Researcher: The target is the hypersensitive response-inducing protein from Hypoxylaceae.

Its sequence is: MKFSAAAVLFAAAAAAGSVAERDAVFSVSSFSAGCMRHSTQCVYHFFLSSPGAGEAKPVECSAPGPAGPNGELPEIKQGKCTDAAKSFNVAKVAEGLNFSVTSGEQTASHLIPKSQLVTSDEPNNVVQNYNGPTSFELTQ

The starting binder is: DEARKAFFAFVRFFFEIRKKGEESEDELDIIFDLFFGLFFVGKPVFKSESDERLFFRFFRRLLRYIEENQ

Structure prediction before any mutation:
Amino acid sequence: MKFSAAAVLFAAAAAAGSVAERDAVFSVSSFSAGCMRHSTQCVYHFFLSSPGAGEAKPVECSAPGPAGPNGELPEIKQGKCTDAAKSFNVAKVAEGLNFSVTSGEQTASHLIPKSQLVTSDEPNNVVQNYNGPTSFELTQ
Amino acid sequence: DEARKAFFAFVRFFFEIRKKGEESEDELDIIFDLFFGLFFVGKPVFKSESDERLFFRFFRRLLRYIEENQ
């Protein structure tokens, strides 16, 4: 019996929502998140850039965290980035996960809806993985 | 620091391998657990000789990945 990887189950062609230039603070790319079937650990990983920063090298961010009681992606209180001035937070909310990045006094966020969190339904292990767009913007 | 950067590189490498789908889910889980031990406990904990061989095979691949992506 095997868990399926959190492979993309749908190639949804829905365009990412447009965000007004004033509202977008950070752009996230290559976003990945998942929990491991034989481990108590999950991991978040992404790259971060500022709108208008142009060709500046993106900041890389990641954090591991212990899976929740049902193999769920965990909250992260202070995720680390290659730029020490930046950190990220993942909070569980009723609608899914509120993902936010803080840089100095500025915090911007994006709601990850539950529909983008795929849970394996194998009898031995239940693990949650992110199966939504790998790029999105953070707003205030 | 350098340990944090190495872990970030490992996570990037791990998700790229997972996306390719060439390894089984069981192998991917073992790999992640062994490297988590390396980075956060100080050493991998091998449960078998096959796990040890798998770890060192992927350790060499990780080193190559880091060298190629500097």
């Amino acid at each position: 019996m095997k868990f399926s990887a959190a492979a993309v189950l749908f190639a949804a062609a829905a365009a990412a929502g447009s965000v007004a230039e004033r509202d977008a603070v950070f752009s996230v790319s290559s976003f990945s998140a998942g929990c491991m079937r034989h481990s108590t650990q999950c991991v978040y990983h992404f790259f971060l850039s500022s709108p208008g920063a142009g060709e500046a090298k993106p900041v890389e961010c990641s954090a591991p965290g212990p899976a929740g009681p049902n193999g769920e992606l965990p909250e992260i209180k202070q995720g680390k980035c290659t730029d020490a001035a930046k950190s990220f937070n993942v909070a569980k909310v009723a609608e899914g996960l509120n993902f936010s990045v803080t840089s100095g006094e500025q915090t911007a966020s994006h709601l990850i809806p539950k529909s983008q969190l795929v849970t394996s339904d194998e009898p031995n292990n239940v693990v949650q993985n992110y199966n939504g767009p790998t790029s999105f913007e953070l707003t205030q | 620091d350098e340990a944090r950067k190495a872990f970030f590189a490992f996570v990037r490498f791990f998700f790229e391998i997972r996306k390719k789908g060439e390894e089984s889910e069981d192998e991917l889980d073992i790999i992640f657990d062994l490297f988590f031990g390396l980075f956060f406990v100080g050493k991998p904990v091998f449960k078998s000789e096959s796990d040890e061989r798998l770890f060192f095979r992927f350790f060499r691949r990780l080193l190559r990945y880091i060298e190629e992506n500097q």

Modeller: Every structure and outcome here comes from a prediction model, and none is confirmed by experiment.

Researcher: The first trial changes binder Phe15 to Thr in helix 1 and Asp29 to His in helix 2. What happens?

Modeller: By the model, the design is far less likely to bind, so the start remains the parent sequence. Phe15 lies across target Ser32, Ala33, Val43 and His45. Asp29 forms a salt bridge with target Arg37 and hydrogen bonds to the backbone of Arg37 and His38. Threonine offers less surface and histidine lacks the negative charge, so either could be responsible. The variant has no reliable placement from which to read new contacts.

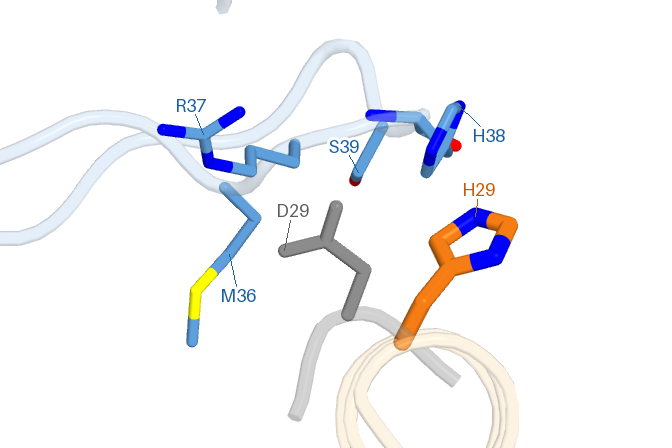
Binder Asp29 to His, with the old side chain gray, the new one orange, and target Met36, Arg37, His38 and Ser39 blue. Here and below, any dashes link polar atoms that lie close in one sampled model; the text counts only contacts that most of the models share.

Researcher: What about binder Arg18 to Leu in helix 1, with Asp29 to Trp?

Modeller: Predicted binding is again far less likely, and the pair is dropped. Arg18 donates a hydrogen bond to target Asn129, which leucine's side chain cannot do. Tryptophan puts a bulky neutral ring where a small acid meets the target's Arg37 loop. Both are plausible costs, but the new arrangement is too uncertain to interpret.

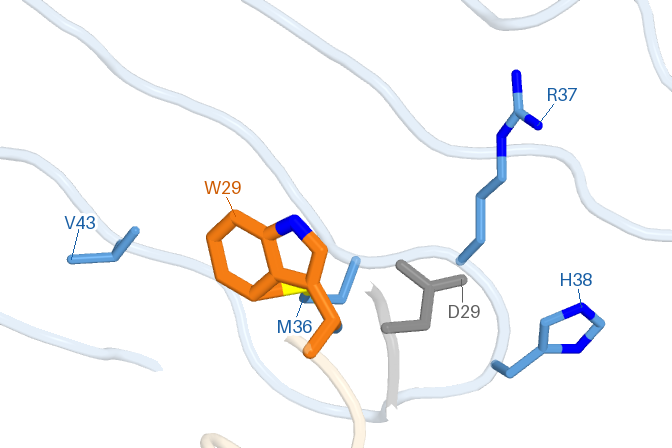
Binder Asp29 to Trp, with target Met36, Arg37, His38 and Val43.

Researcher: And binder Arg12 to Tyr with Arg18 to Asn, both in helix 1?

Modeller: The model finds this variant far less likely to bind, so neither stays. Arg12 rests against target His45 and Phe47 while pairing with Glu60. Tyrosine cannot supply that charge, and asparagine may be too short to reach target Asn129. These are inferences from the parent sequence, since the variant cannot be positioned with confidence.

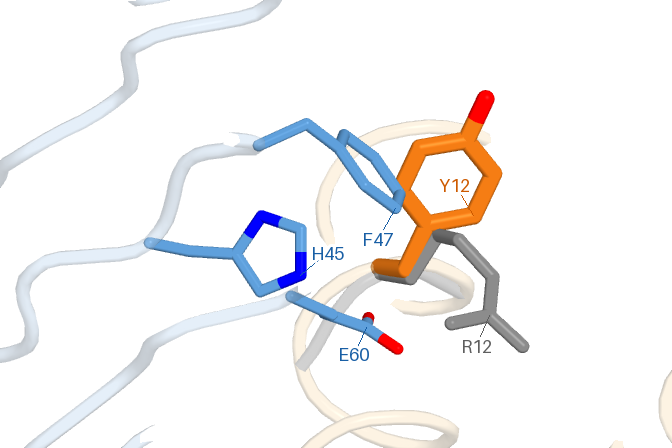
Binder Arg12 to Tyr, laid onto the earlier design's pose, with target His45, Phe47 and Glu60.

Researcher: How does binder Val11 to Thr, in helix 1, fare?

Modeller: It makes the design more likely to bind, by the model, and enters the parent sequence. Valine sits against target Val43 and His45. Threonine has nearly the same branched shape and keeps those contacts, while adding a hydrogen bond to target Ser62. The gain probably comes from offering a hydroxyl to a polar neighbour without disturbing the fit.

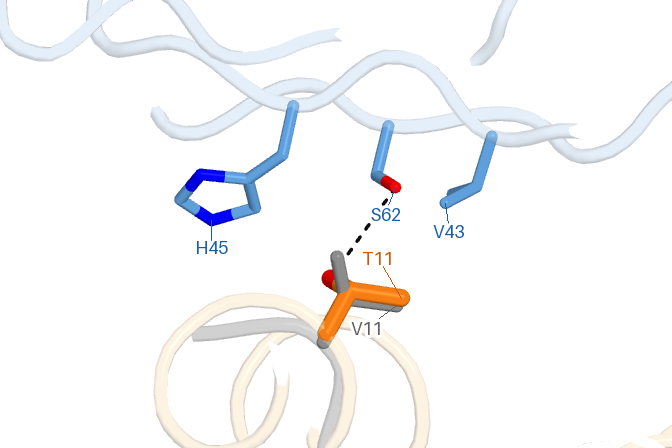
Binder Val11 to Thr, with target Val43, His45 and Ser62.

Researcher: With Thr11 in place, what does binder Phe36 to Lys in helix 2 do?

Modeller: The prediction is that binding becomes less likely, so Phe36 stays. Its ring lies against target Gln41 and Pro64. Lysine touches both and adds a hydrogen bond to Gln41, but binder Asp26 loses its salt bridge to target Arg37, and binder Asp33 its hydrogen bond to target Ser39. A flat aromatic face may suit proline's ring better than a flexible charged chain does.

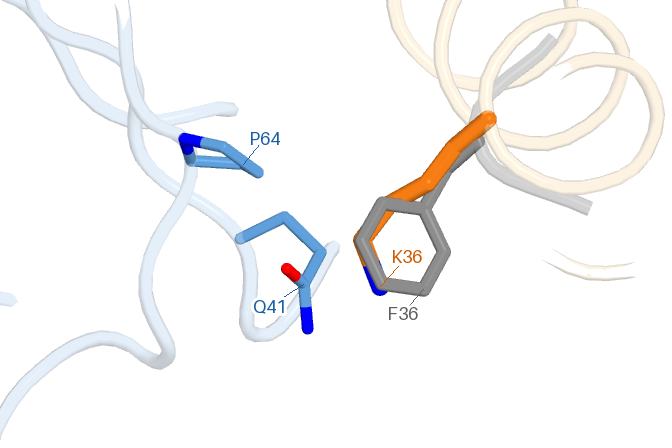
Binder Phe36 to Lys, with target Gln41 and Pro64.

Researcher: What comes of binder Leu38 to Phe, also in helix 2?

Modeller: By the model, it is about as likely to bind as the parent sequence, which keeps Leu38. Neither side chain makes lasting contact with the target, which may be why exchanging one hydrophobic residue for another matters little here.

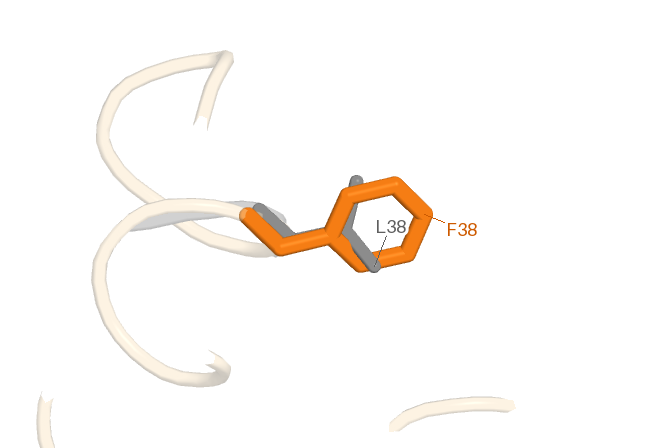
Binder Leu38 to Phe, with no target residue close enough to draw.

Researcher: The next trial pairs binder Lys19 to Arg in helix 1 with Phe56 to Glu in helix 3. What is the result?

Modeller: The design is predicted to be more likely to bind, and both substitutions carry forward. Lys19 has no stable partner on the target, whereas Arg19 hydrogen bonds to target Ser32, perhaps helped by its longer reach and extra donors. Position 56 stays off the interface either way. The new bond is the visible explanation, but this trial cannot divide the credit.

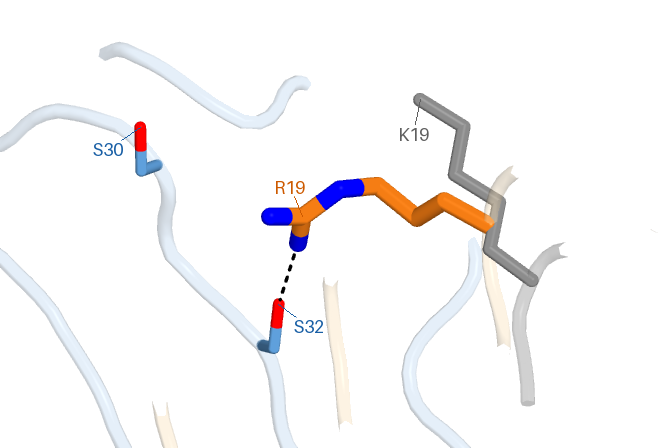
Binder Lys19 to Arg, with target Ser30 and Ser32.

Researcher: What about binder Glu23 to Leu, in the loop between helices 1 and 2?

Modeller: That leaves the design less likely to bind, by the model, and Glu23 is retained. Neither residue steadily touches the target. Elsewhere, binder Asp29 gains contact with target His38, while binder Asp33 loses its hydrogen bond to target Ser39. The loop might influence how helix 2 sits, but no direct contact explains the result.

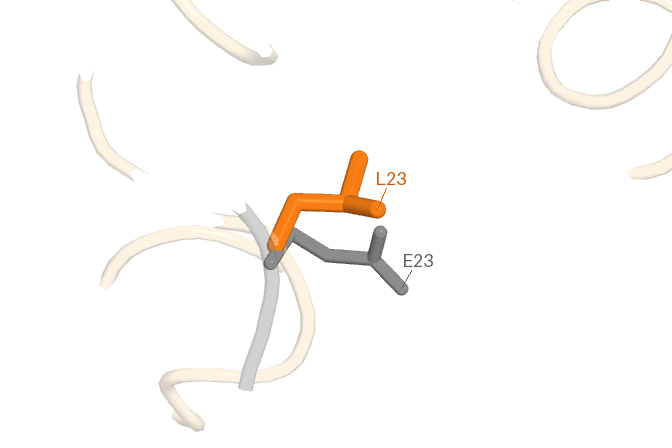
Binder Glu23 to Leu, with no target residue near enough to show.

Researcher: And binder Asp33 to Leu, in helix 2?

Modeller: Binding is far less likely in the model, so the substitution is discarded. Asp33 both touches target Ser39 and hydrogen bonds to it. Leucine still touches the serine but cannot accept a bond from its hydroxyl, and the bond from binder Arg19 to target Ser32 also disappears. This spot seems to need a polar partner.

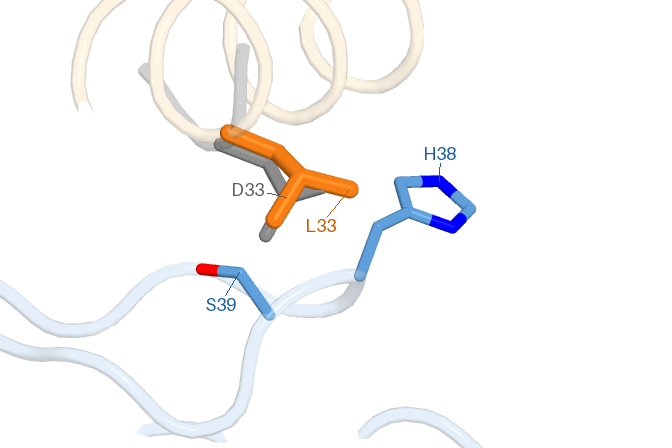
Binder Asp33 to Leu, with target His38 and Ser39.

Researcher: How does binder Phe36 to Lys fare now that the parent sequence carries Arg19 and Glu56?

Modeller: Here the model makes it far less likely to bind, and it is not kept. Lysine only grazes target Gln41 and gives up the ring's contact with Pro64. Binder Arg18 and Asp29 gain hydrogen bonds to the target backbone at Cys35 and His38, but the bonds to target Ser32 and Ser39 are lost. The new bonds apparently do not compensate.

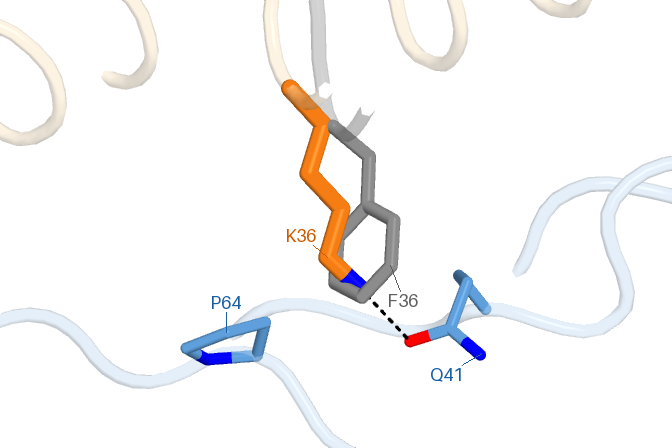
Binder Phe36 to Lys, beside target Gln41 and Pro64.

Researcher: What follows from binder Phe7 to Thr with Phe15 to Glu, both in helix 1?

Modeller: This pair is far less likely to bind, by the model, and the parent sequence stands. Phe7 covers target Ser62 and Pro64, and Phe15 covers the patch around target Ala33 and Val43. Removing both rings probably sacrifices much buried surface, and glutamate's charge would be costly to bury there. No dependable arrangement emerges for the variant, and the two effects cannot be separated.

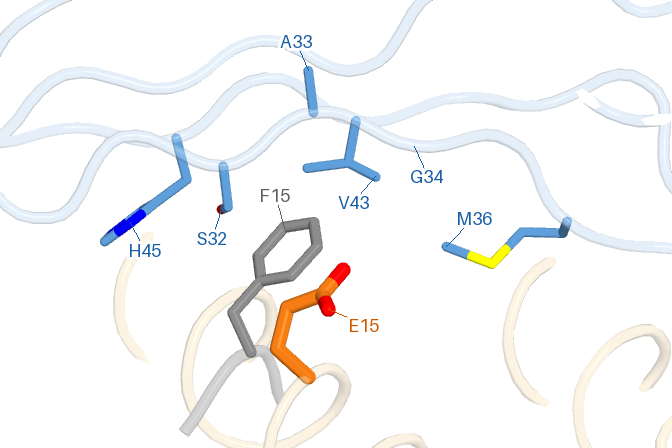
Binder Phe15 to Glu, with target Ser32, Ala33, Gly34, Met36, Val43 and His45.

Researcher: What about binder Arg4 to Met in helix 1, with Asp26 to Trp in helix 2?

Modeller: Together they make predicted binding more likely, and both join the parent sequence. Arg4 only brushes target Lys80 and Cys81, whereas Met4 settles against Lys80, possibly because it can meet the lysine's hydrocarbon stem without charge repulsion. Asp26, at this stage, makes only glancing contact with target Arg37 and His38. Trp26 lies against both and reaches Asn125, its broad ring being well suited to their flat groups. Either substitution could supply the gain.

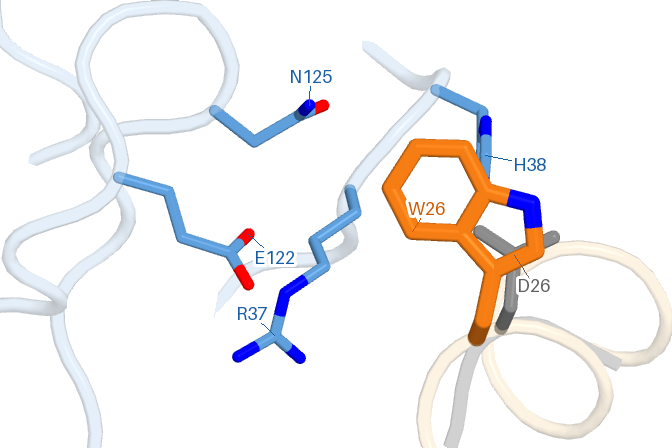
Binder Asp26 to Trp, with target Arg37, His38, Glu122 and Asn125.

Researcher: With Met4 and Trp26 present, what does binder Phe36 to Lys do?

Modeller: The variant comes out less likely to bind in the prediction, so phenylalanine remains. Lysine keeps contact with target Gln41 and Pro64, and binder Arg18 and Asp29 gain hydrogen bonds. However, binder Trp26 comes away from target Arg37 and Asn125, and binder Asp29 loses its close fit against Arg37. The ring at position 36 may help seat the rest of helix 2.

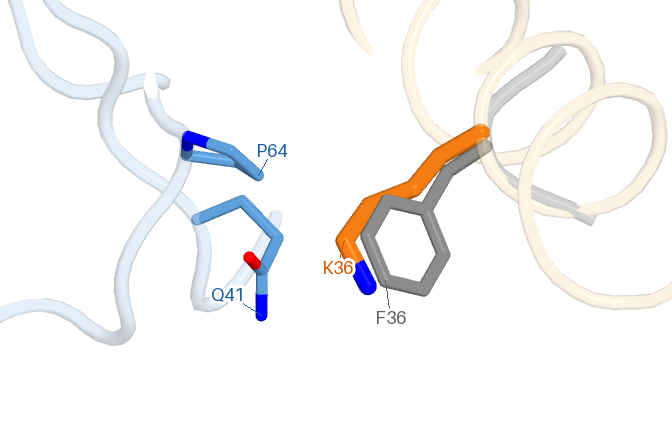
Binder Phe36 to Lys, with the old binder laid onto the new pose beside target Gln41 and Pro64.

Researcher: Another trial combines binder Ile17 to Val in helix 1 with Trp26 to Asp. How does it compare?

Modeller: It is less likely to bind, by the model, and neither substitution is adopted. Asp26 forms a salt bridge with target Arg37 but lacks tryptophan's spread over Arg37, His38 and Asn125. Binder Glu25 loses its own bridge to that arginine, and binder Arg19 its bond to target Ser32. This suggests that broad contact outweighs charge at position 26. Position 17 has no regular target contact in either form, though it could act through the binder's fold.

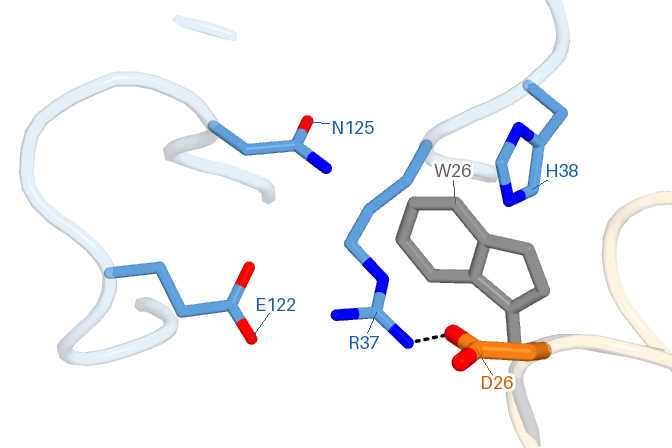
Binder Trp26 to Asp, with target Arg37, His38, Glu122 and Asn125.

Researcher: What does binder Asp33 to Leu do in this parent sequence?

Modeller: Once more the model judges binding far less likely, and Asp33 stays. Leucine touches target Ser39 without the hydrogen bond. Binder Asp29 gains contacts with target His38, but binder Phe8, Arg19 and Glu25 lose their links to target Cys61, Ser32 and Arg37, respectively. A large loss from the same lone substitution in two backgrounds suggests that the Ser39 bond helps hold the wider interface together.

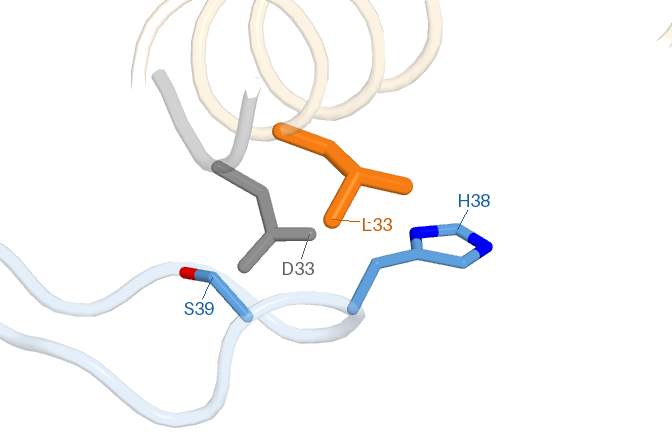
Binder Asp33 to Leu, beside target His38 and Ser39.

Researcher: And binder Glu23 to Leu together with Phe36 to Lys?

Modeller: The combination is predicted to be far less likely to bind and is set aside. Position 23 remains off the interface. Lys36 touches and hydrogen bonds to target Gln41 but leaves Pro64. Despite new bonds to the target backbone, binder Glu25 and Trp26 lose their hold on target Arg37, and binder Arg19 on target Ser32. Each substitution is unfavorable alone in earlier trials, so both may contribute.

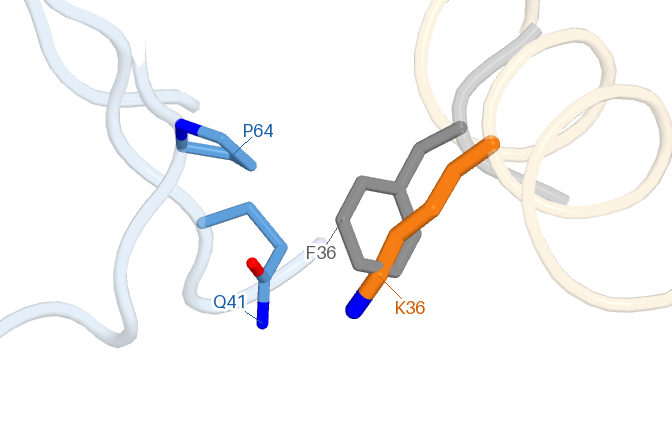
Binder Phe36 to Lys, shown with target Gln41 and Pro64.

Researcher: How about binder Arg12 to Trp with Trp26 to Leu?

Modeller: By the model, binding becomes far less likely, so the parent sequence is unchanged. Trp12 preserves the contacts with target His45 and Phe47 but cannot form arginine's salt bridge to Glu60. The smaller Leu26 keeps none of tryptophan's contacts with target Arg37, His38 and Asn125, and binder Asp29 loses its bridge to Arg37. Lost charge pairing and lost surface are both plausible causes.

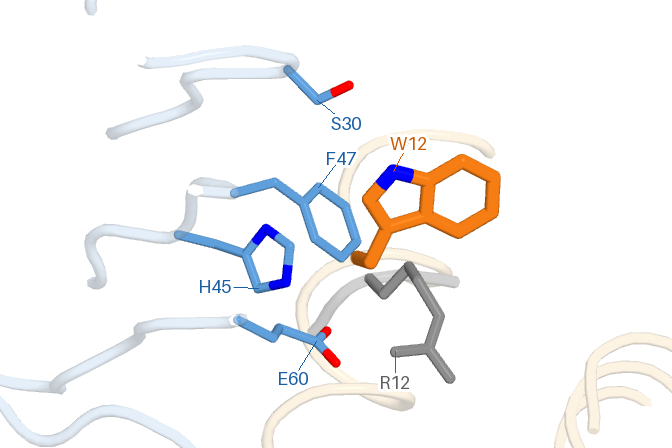
Binder Arg12 to Trp, with target Ser30, His45, Phe47 and Glu60.

Researcher: What happens with binder Lys5 to Arg in helix 1 and Phe35 to His in helix 2?

Modeller: The model rates this design far less likely to bind, and neither is retained. Neither original residue has a persistent target contact, and the variant's placement is unreliable, so contacts do not explain the drop. Phe35 might support the binder's own fold, but that is conjecture.

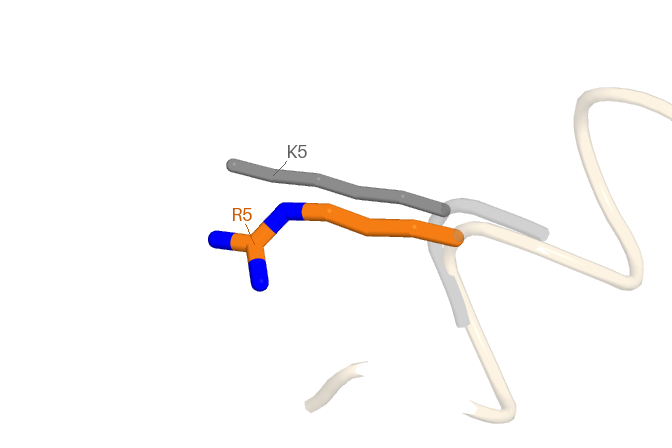
Binder Lys5 to Arg, with no target residue close enough to appear.

Researcher: Which design is best overall?

Modeller: The one carrying Arg4 to Met, Val11 to Thr, Lys19 to Arg, Asp26 to Trp and Phe56 to Glu. By the model, it is far more likely to bind than the start, and its interface is confidently predicted.

Its sequence is: DEAMKAFFAFTRFFFEIRRKGEESEWELDIIFDLFFGLFFVGKPVFKSESDERLFERFFRRLLRYIEENQ

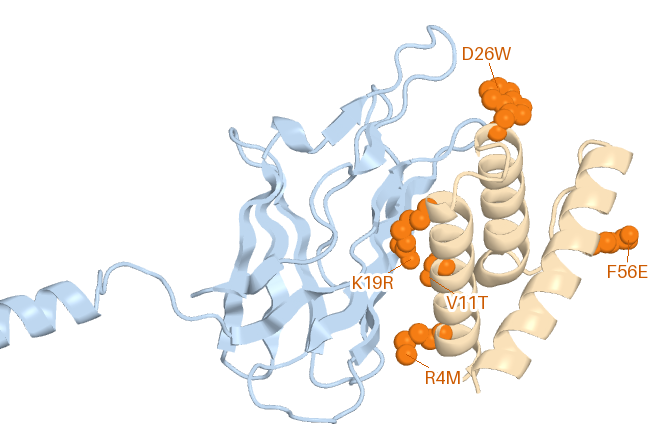
The whole final complex, with the target pale blue, the binder pale orange and the side chains that differ from the start as orange spheres.

Researcher: So what does this target want from a binder?

Modeller: The predictions favor aromatic side chains over the target's strands. Binder Phe15 covers target Ala33, Val43 and His45, binder Phe8 lies around target Cys61 and Cys81, and binder Phe7, Phe36 and Phe40 gather at target Pro64. Binder Phe14 and Phe32 also meet target Met36 in the adjoining loop. Of these rings, only Phe36 is changed on its own.

They also favor matched polar partners. On helix 1, that means a small hydroxyl at position 11 for target Ser62, and arginines at 12, 18 and 19 for target Glu60, Asn129 and Ser32. On helix 2, it means acids at 25 and 29 for target Arg37, and aspartate at 33 for target Ser39. A broad ring at 26 against target Arg37 and His38, and a neutral chain at 4 beside target Lys80, appear to extend the interface.

Binder Thr11, Asp33 and Phe36 have the clearest support, while the rest is inferred from paired substitutions or contacts alone. The predictions argue against lysine at 36, leucine at 33 or 23, and substitution pairs that remove the ring at 15 or the charge at 12 or 29. Positions off the interface also need care, and a new hydrogen bond looks most useful when the existing fit survives.